An arginine on a loop of bacterial methionine–tRNA ligase, the enzyme that charges tRNA with methionine, was the most distinctive residue of this site, with several residues of the starting nanobody gathered around it. All structures and binding effects here were predicted by evaluating computer-built interfaces, and none was measured.

Target: MSEAGKTEPVVPHPPTPPAAPAQAAQATIEDFQRLAFRVGIITAAADHPNADRLLVLTVDIGEGQPRQVVAGIRGSYEAASLVGKHVVVVANLKPAMLRGVESQGMVLAASDGTSLVLVSPEKPVPAGRPVK

Starting nanobody: QVKLEESGGGSVQAGGSLRLSCAASGHISIYSEMGWFRQVPGKEREGVARIMTINGGTWYADSVRDRFTISQDNAKNTVYLQMNSLKLEDTAIYYCTLESLEDGPSGGPYRVWGQGTQVTVSS

Modelled complex:
Amino acid sequence: MSEAGKTEPVVPHPPTPPAAPAQAAQATIEDFQRLAFRVGIITAAADHPNADRLLVLTVDIGEGQPRQVVAGIRGSYEAASLVGKHVVVVANLKPAMLRGVESQGMVLAASDGTSLVLVSPEKPVPAGRPVK
Amino acid sequence: QVKLEESGGGSVQAGGSLRLSCAASGHISIYSEMGWFRQVPGKEREGVARIMTINGGTWYADSVRDRFTISQDNAKNTVYLQMNSLKLEDTAIYYCTLESLEDGPSGGPYRVWGQGTQVTVSS
Repeated sequence: MSEAGKTEPVVPHPPTPPAAPAQAAQATIEDFQRLAFRVGIITAAADHPNADRLLVLTVDIGEGQPRQVVAGIRGSYEAASLVGKHVVVVANLKPAMLRGVESQGMVLAASDGTSLVLVSPEKPVPAGRPVK
Repeated sequence: QVKLEESGGGSVQAGGSLRLSCAASGHISIYSEMGWFRQVPGKEREGVARIMTINGGTWYADSVRDRFTISQDNAKNTVYLQMNSLKLEDTAIYYCTLESLEDGPSGGPYRVWGQGTQVTVSS
């Protein structure tokens, strides 16, 4: 096996600007389409029994039976304040066991470095509608 | 297994600043929380600041709120504690910790501690 020869001369480059923060690799539209985003409505919420940073949410995503979703938003939201809120749910994640409680999806939140804010449709949308 | 490498401790005059770093390596669940506890000899270890890996949610003890800032670089599995306006009472050994919230083998160990970093604040 021959090694490919070096065909370009080495030229000194000007100093590189400070590195930008690392960025995720680009995704294809097919990658995006693998995720199922749905509008959900929180119908119940409680503190997680075994973790002080987690809430246990009951979320209607239009499936006839609600989902249980564990969310790390305790401290930014009180459980009692969440009932009736609309959220965006990633509905086709593999379930995970989080400190003894199953989570059947993920609710989207944004962080400003101080607080978490749930992602929600700007206007009312029925539970279960796709988000694209 | 999971290892934590801590750095950034030292001595500083009151009112000064220090920045602690903690890099995690090994199998790390995305359902993890990293942060610092501190301990003054003869007293119980107390939580200082924590950050949730998956969503960036933070928590601060009241005694450090508005003076300390925890942040993360997920590409490096590293968290940082920026400590500003340091006071004499902030003198302690600071222990980085990683807590896994995911059960079973996928989550790895429930909690890992660093070796501790001395922070000394003088007048």

Numbering runs sequentially along each chain, without an antibody scheme. That arginine was target R53, which faced the binder's CDR1 and CDR2, while CDR3 lay along target M97 to G100. Substitutions always refer to the binder, and each variant was built on and compared with the incumbent, the best design up to that point.

The first variant combined R50A in CDR2 with S100R in CDR3. R50 had formed a salt bridge with target D52 and lain against R53 despite their like charges, while S100 had hydrogen-bonded to target R99 through backbone. Predicted affinity fell. The binder shifted, A50 and R100 only grazed their respective arginines, and binder M52 came off R53. Losing the salt bridge or adding positive charge near R99 could each have been responsible.

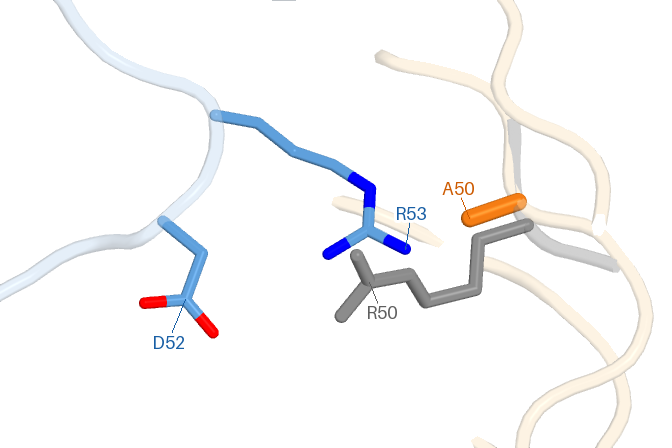
R50A beside target D52 and R53, with the old side chain in gray, the new one in orange and target residues in blue. Only one of the repeated predictions is pictured each time, with dashes for its possible hydrogen bonds; the discussion ignores those that don't recur across predictions.

Next came E33Y in CDR1 with N55L in CDR2. E33 had rested on target R53 and paired with its charge; N55 had hydrogen-bonded to the backbone of target G72 and touched L116. With both in place, the binder was predicted to underperform the incumbent badly. In a shifted pose, Y33 still met R53, L55 lay on target M106, and binder M52 lost R53. Both substitutions removed a polar interaction, so the blame could not be divided.

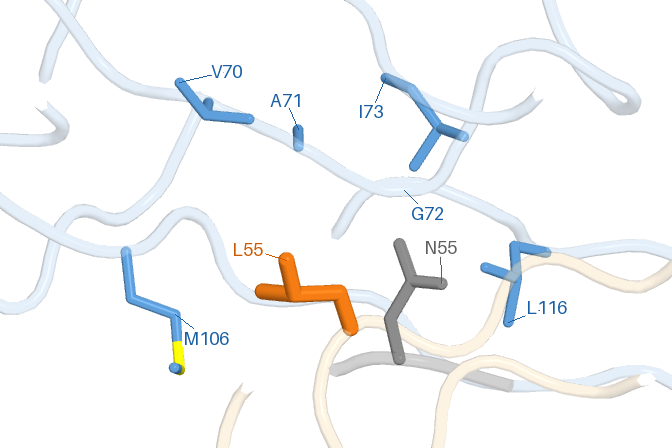
N55L with target V70, A71, G72, I73, M106 and L116.

M52L changed a CDR2 residue that had nestled against target R53, L54 and G72. Modelled binding was enhanced, and this variant became the incumbent. L52 kept R53 and G72 but no longer reached L54. Leucine is shorter and less flexible than methionine, so it may have fitted the space with less loss of freedom.

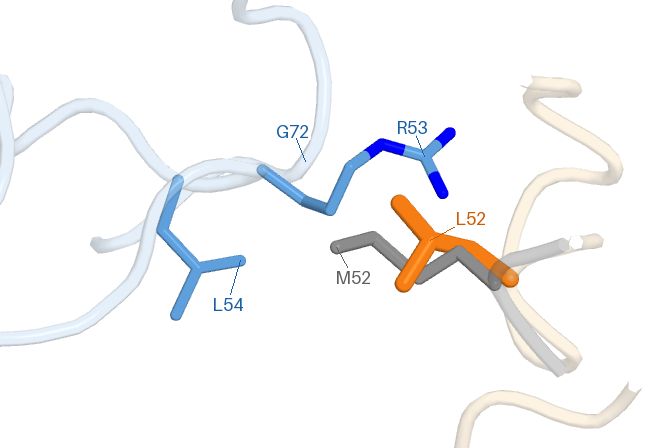
M52L among target R53, L54 and G72.

I30A trimmed a CDR1 side chain that had no consistent contact with the target. The model suggested that recognition was essentially unaffected, and the incumbent stayed. Alanine made no lasting contact either, so there was apparently little to lose.

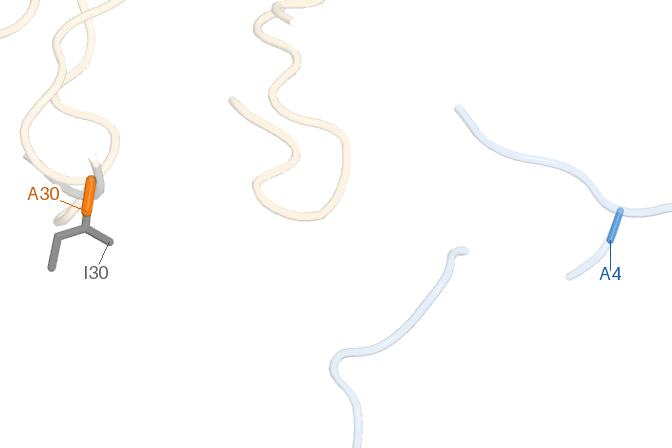
I30A with target A4.

L52Y put an aromatic ring where leucine had sat against target R53 and G72. Computed affinity dropped. Y52 touched L54 and G72 instead, the pose moved, binder N55 left target L116, and binder T58 lost a backbone hydrogen bond to R53. The ring was probably too bulky to fit without displacing its CDR2 neighbours.

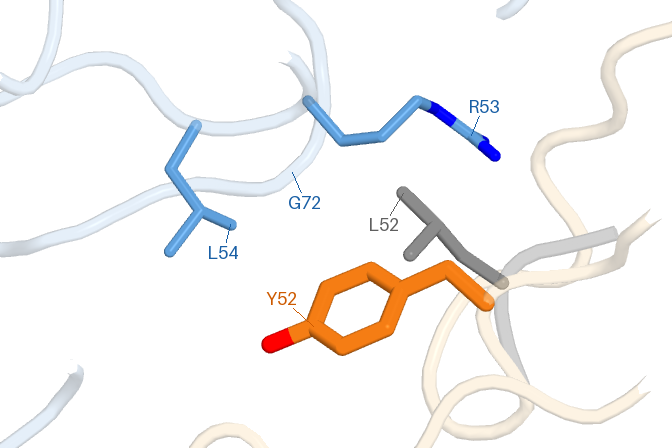
L52Y among target R53, L54 and G72.

I28M and Y31V were made together in CDR1. I28 had no stable partner, whereas Y31 had lain across target A96 and L98. This binder was predicted to fall far short of the incumbent. No reliable pose emerged, so there were no new contacts to read. Removing the ring from a hydrophobic strand surface was the likelier cause, though it was not isolated.

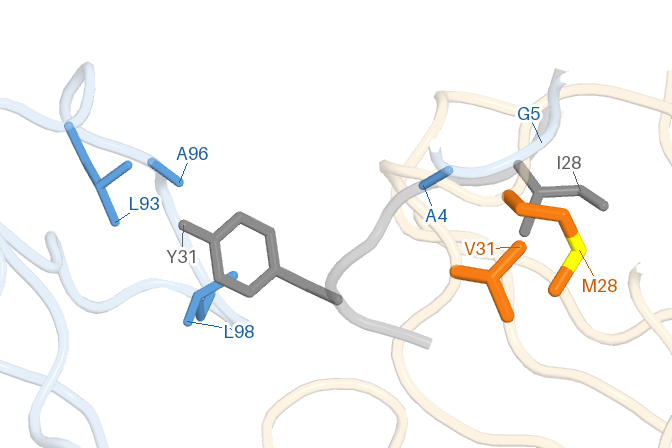
Y31V and I28M laid onto the earlier design's pose, with target A4, G5, L93, A96 and L98.

Another pair was I30F in CDR1 and I54F in CDR2. I30 had been free of the target, and binder I54 had leaned on target M106. Predicted binding improved, and both substitutions were carried forward in the new incumbent. F30 took over M106, while F54 had no persistent contact. Binder R50 now rested on R53, and E33 stopped doing so but kept its salt bridge. Aromatic rings pair well with methionine, which made F30 a plausible contributor, but neither substitution was tested alone.

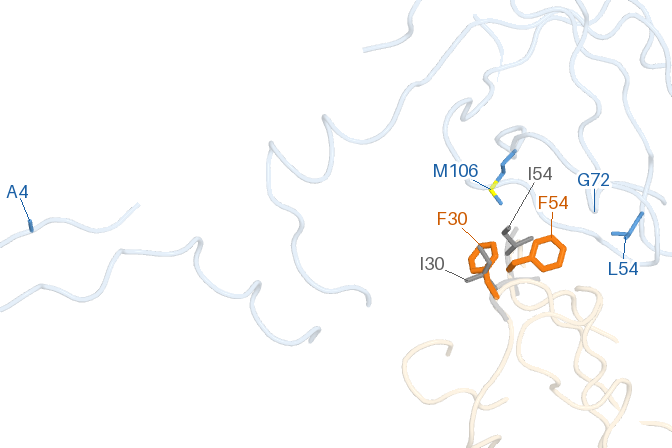
I30F and I54F with target A4, L54, G72 and M106.

G104S added a small side chain at a CDR3 position with no regular target contact. The model indicated no real change in recognition, so it was not kept. Serine also stayed clear of the target, and the loop seemed to tolerate it.

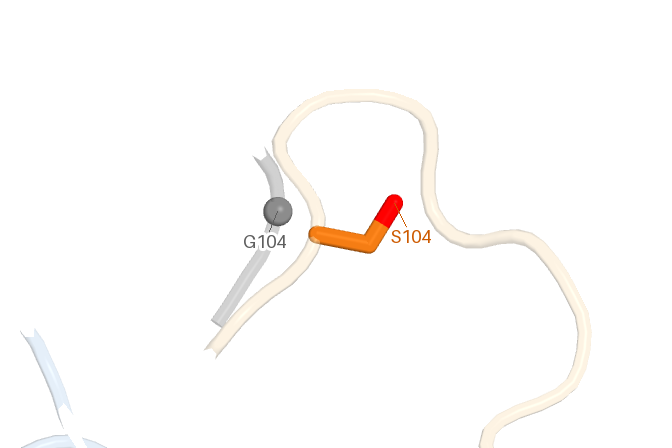
G104S, with no target residue close enough to be drawn.

T58I replaced the CDR2 threonine that had a backbone hydrogen bond to target R53. Predicted affinity stayed about level, leaving the incumbent in place. I58 merely brushed R53 and G113, which suggested that the hydrogen bond had contributed little.

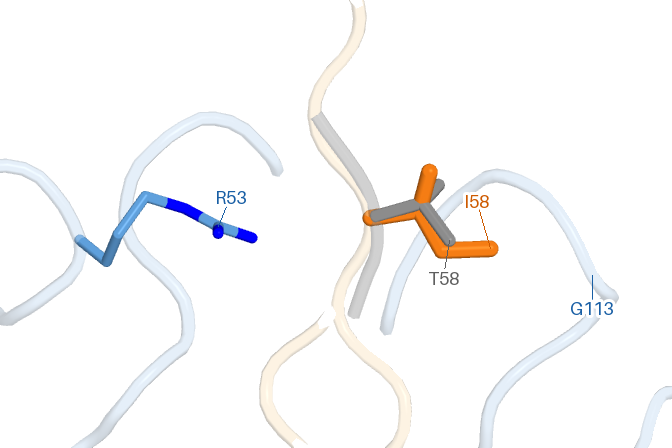
T58I near target R53 and G113, with the old binder laid onto the new pose.

T58R tried a long, positive side chain at that same R53-bonded position. The binder appeared to match the incumbent in the model, and it did not replace it. R58 hydrogen-bonded to target S111 instead, perhaps trading one modest interaction for another.

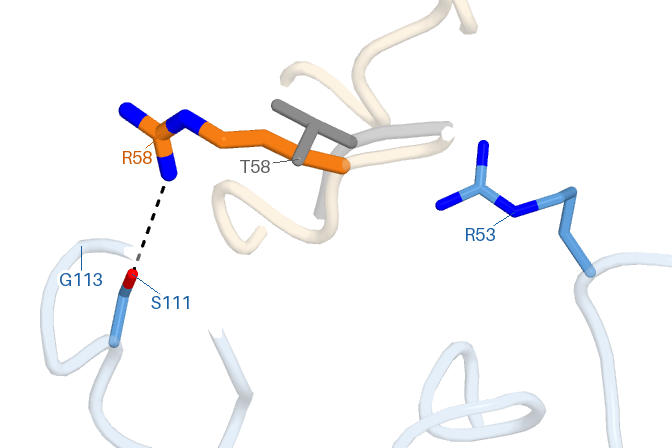
T58R with target R53, S111 and G113.

N55L then returned by itself, replacing the asparagine that bonded to the backbone of target G72 and touched L116. Computed binding was diminished. L55 lay against both G72 and L116, but the hydrogen bond was gone and the pose shifted. Hydrophobic contact apparently could not replace an amide's bond to the backbone, which may also have explained part of the earlier result with E33Y.

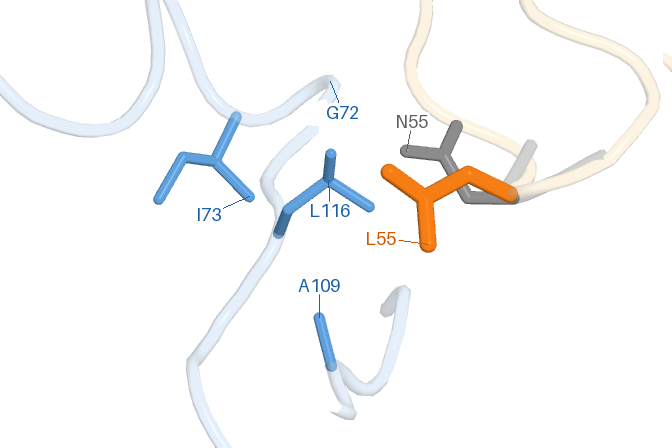
N55L with target G72, I73, A109 and L116.

T58K placed lysine where threonine had bonded through backbone to target R53. The model suggested that it neither helped nor hindered recognition, and threonine stayed. K58 only skimmed R53 and G113. With isoleucine, arginine and lysine all tolerated, this looked like a permissive edge of the interface.

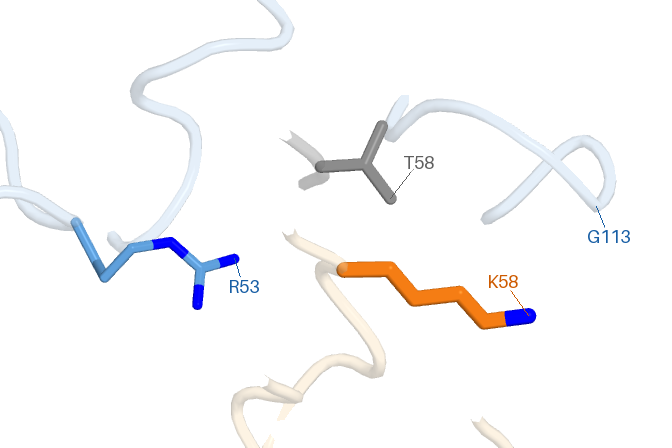
T58K near target R53 and G113.

L52M restored the original methionine in place of the leucine lying on target R53 and G72. Expected affinity fell relative to the incumbent. M52 touched the same residues, so the contacts did not explain the difference, but the preference for leucine held in this second background.

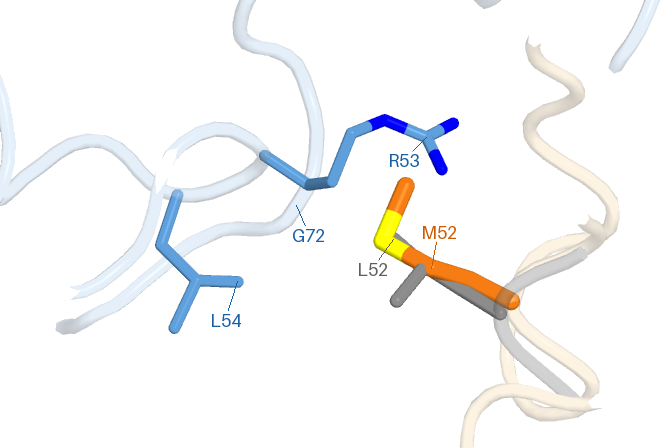
L52M among target R53, L54 and G72.

L52S was paired with D103E in CDR3. L52 had sat on target R53 and G72. D103 had lain against target M97 and R99, shared a backbone-to-backbone hydrogen bond with M97, and bonded to the backbones of R99 and G100. The binder was predicted to underperform the incumbent by a wide margin. S52 scarcely reached R53, and E103 kept only the G100 bond. As the pose shifted, binder T58 lost its bond to R53 and E33 settled back against that arginine. Serine was probably too small and glutamate too long, although their effects were not separated.

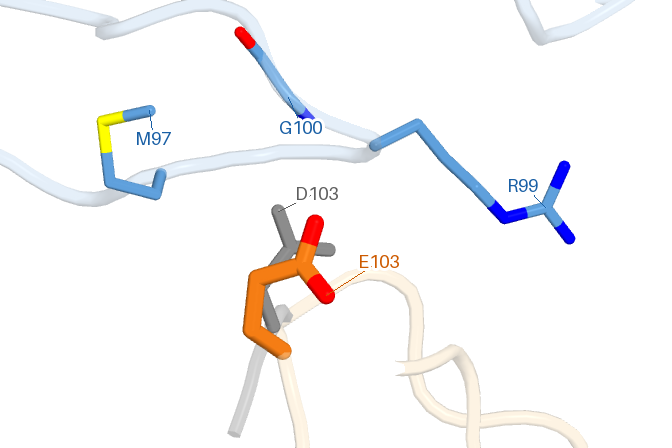
D103E with target M97, R99 and G100, the old binder laid onto the new pose.

Y31T was combined with D103Q. Y31 had by then covered target A96, L98 and M106, and D103 had held its hydrogen bonds to M97, R99 and G100. Modelled binding was greatly diminished, and no dependable pose was found. Losing the aromatic surface, or swapping a short carboxylate for a longer neutral amide, could each have unseated the binder.

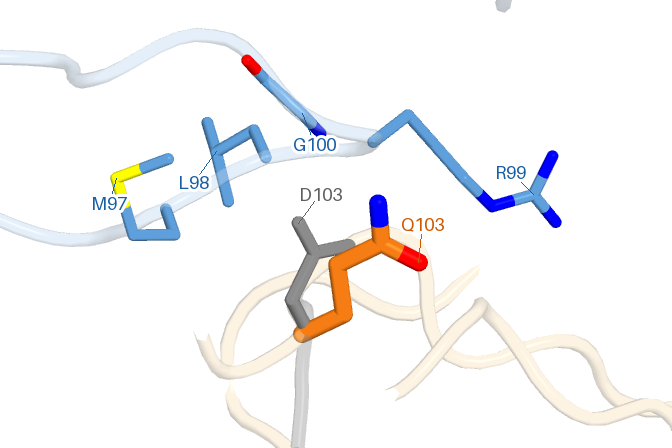
D103Q laid onto the earlier design's pose, with target M97, L98, R99 and G100.

The best design overall carried I30F, M52L and I54F. It had a confidently modelled interface and was predicted to bind far better than the starting nanobody.

Final nanobody: QVKLEESGGGSVQAGGSLRLSCAASGHISFYSEMGWFRQVPGKEREGVARILTFNGGTWYADSVRDRFTISQDNAKNTVYLQMNSLKLEDTAIYYCTLESLEDGPSGGPYRVWGQGTQVTVSS

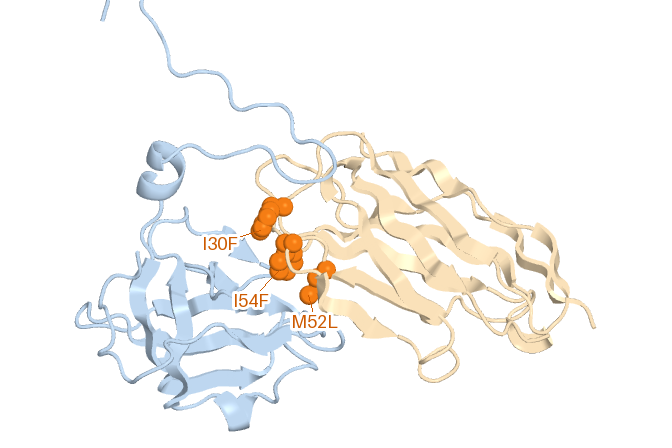
The final complex, with the target in pale blue, the binder in pale orange and side chains that differ from the start as orange spheres.

Around target R53, the predictions favored leucine at binder position 52 over methionine or tyrosine, and asparagine over leucine at 55 for reaching the G72 backbone. The best design also kept binder E33 and R50, charge-paired with target R53 and D52, and W59 against R53. On the hydrophobic patch of target A96, L98 and M106, the predictions favored aromatic cover from Y31 and F30, the latter introduced together with F54. Along target M97 to G100, they favored retaining the short, acidic D103, alongside the untested E99, L101 and E102.

The support for E33, R50, Y31 and D103 came only from paired substitutions, while positions 58 and 104 tolerated everything tried. What the predictions argued against was crowding position 52, exchanging polar anchors for hydrophobic side chains, and variants that shrank Y31 or lengthened D103.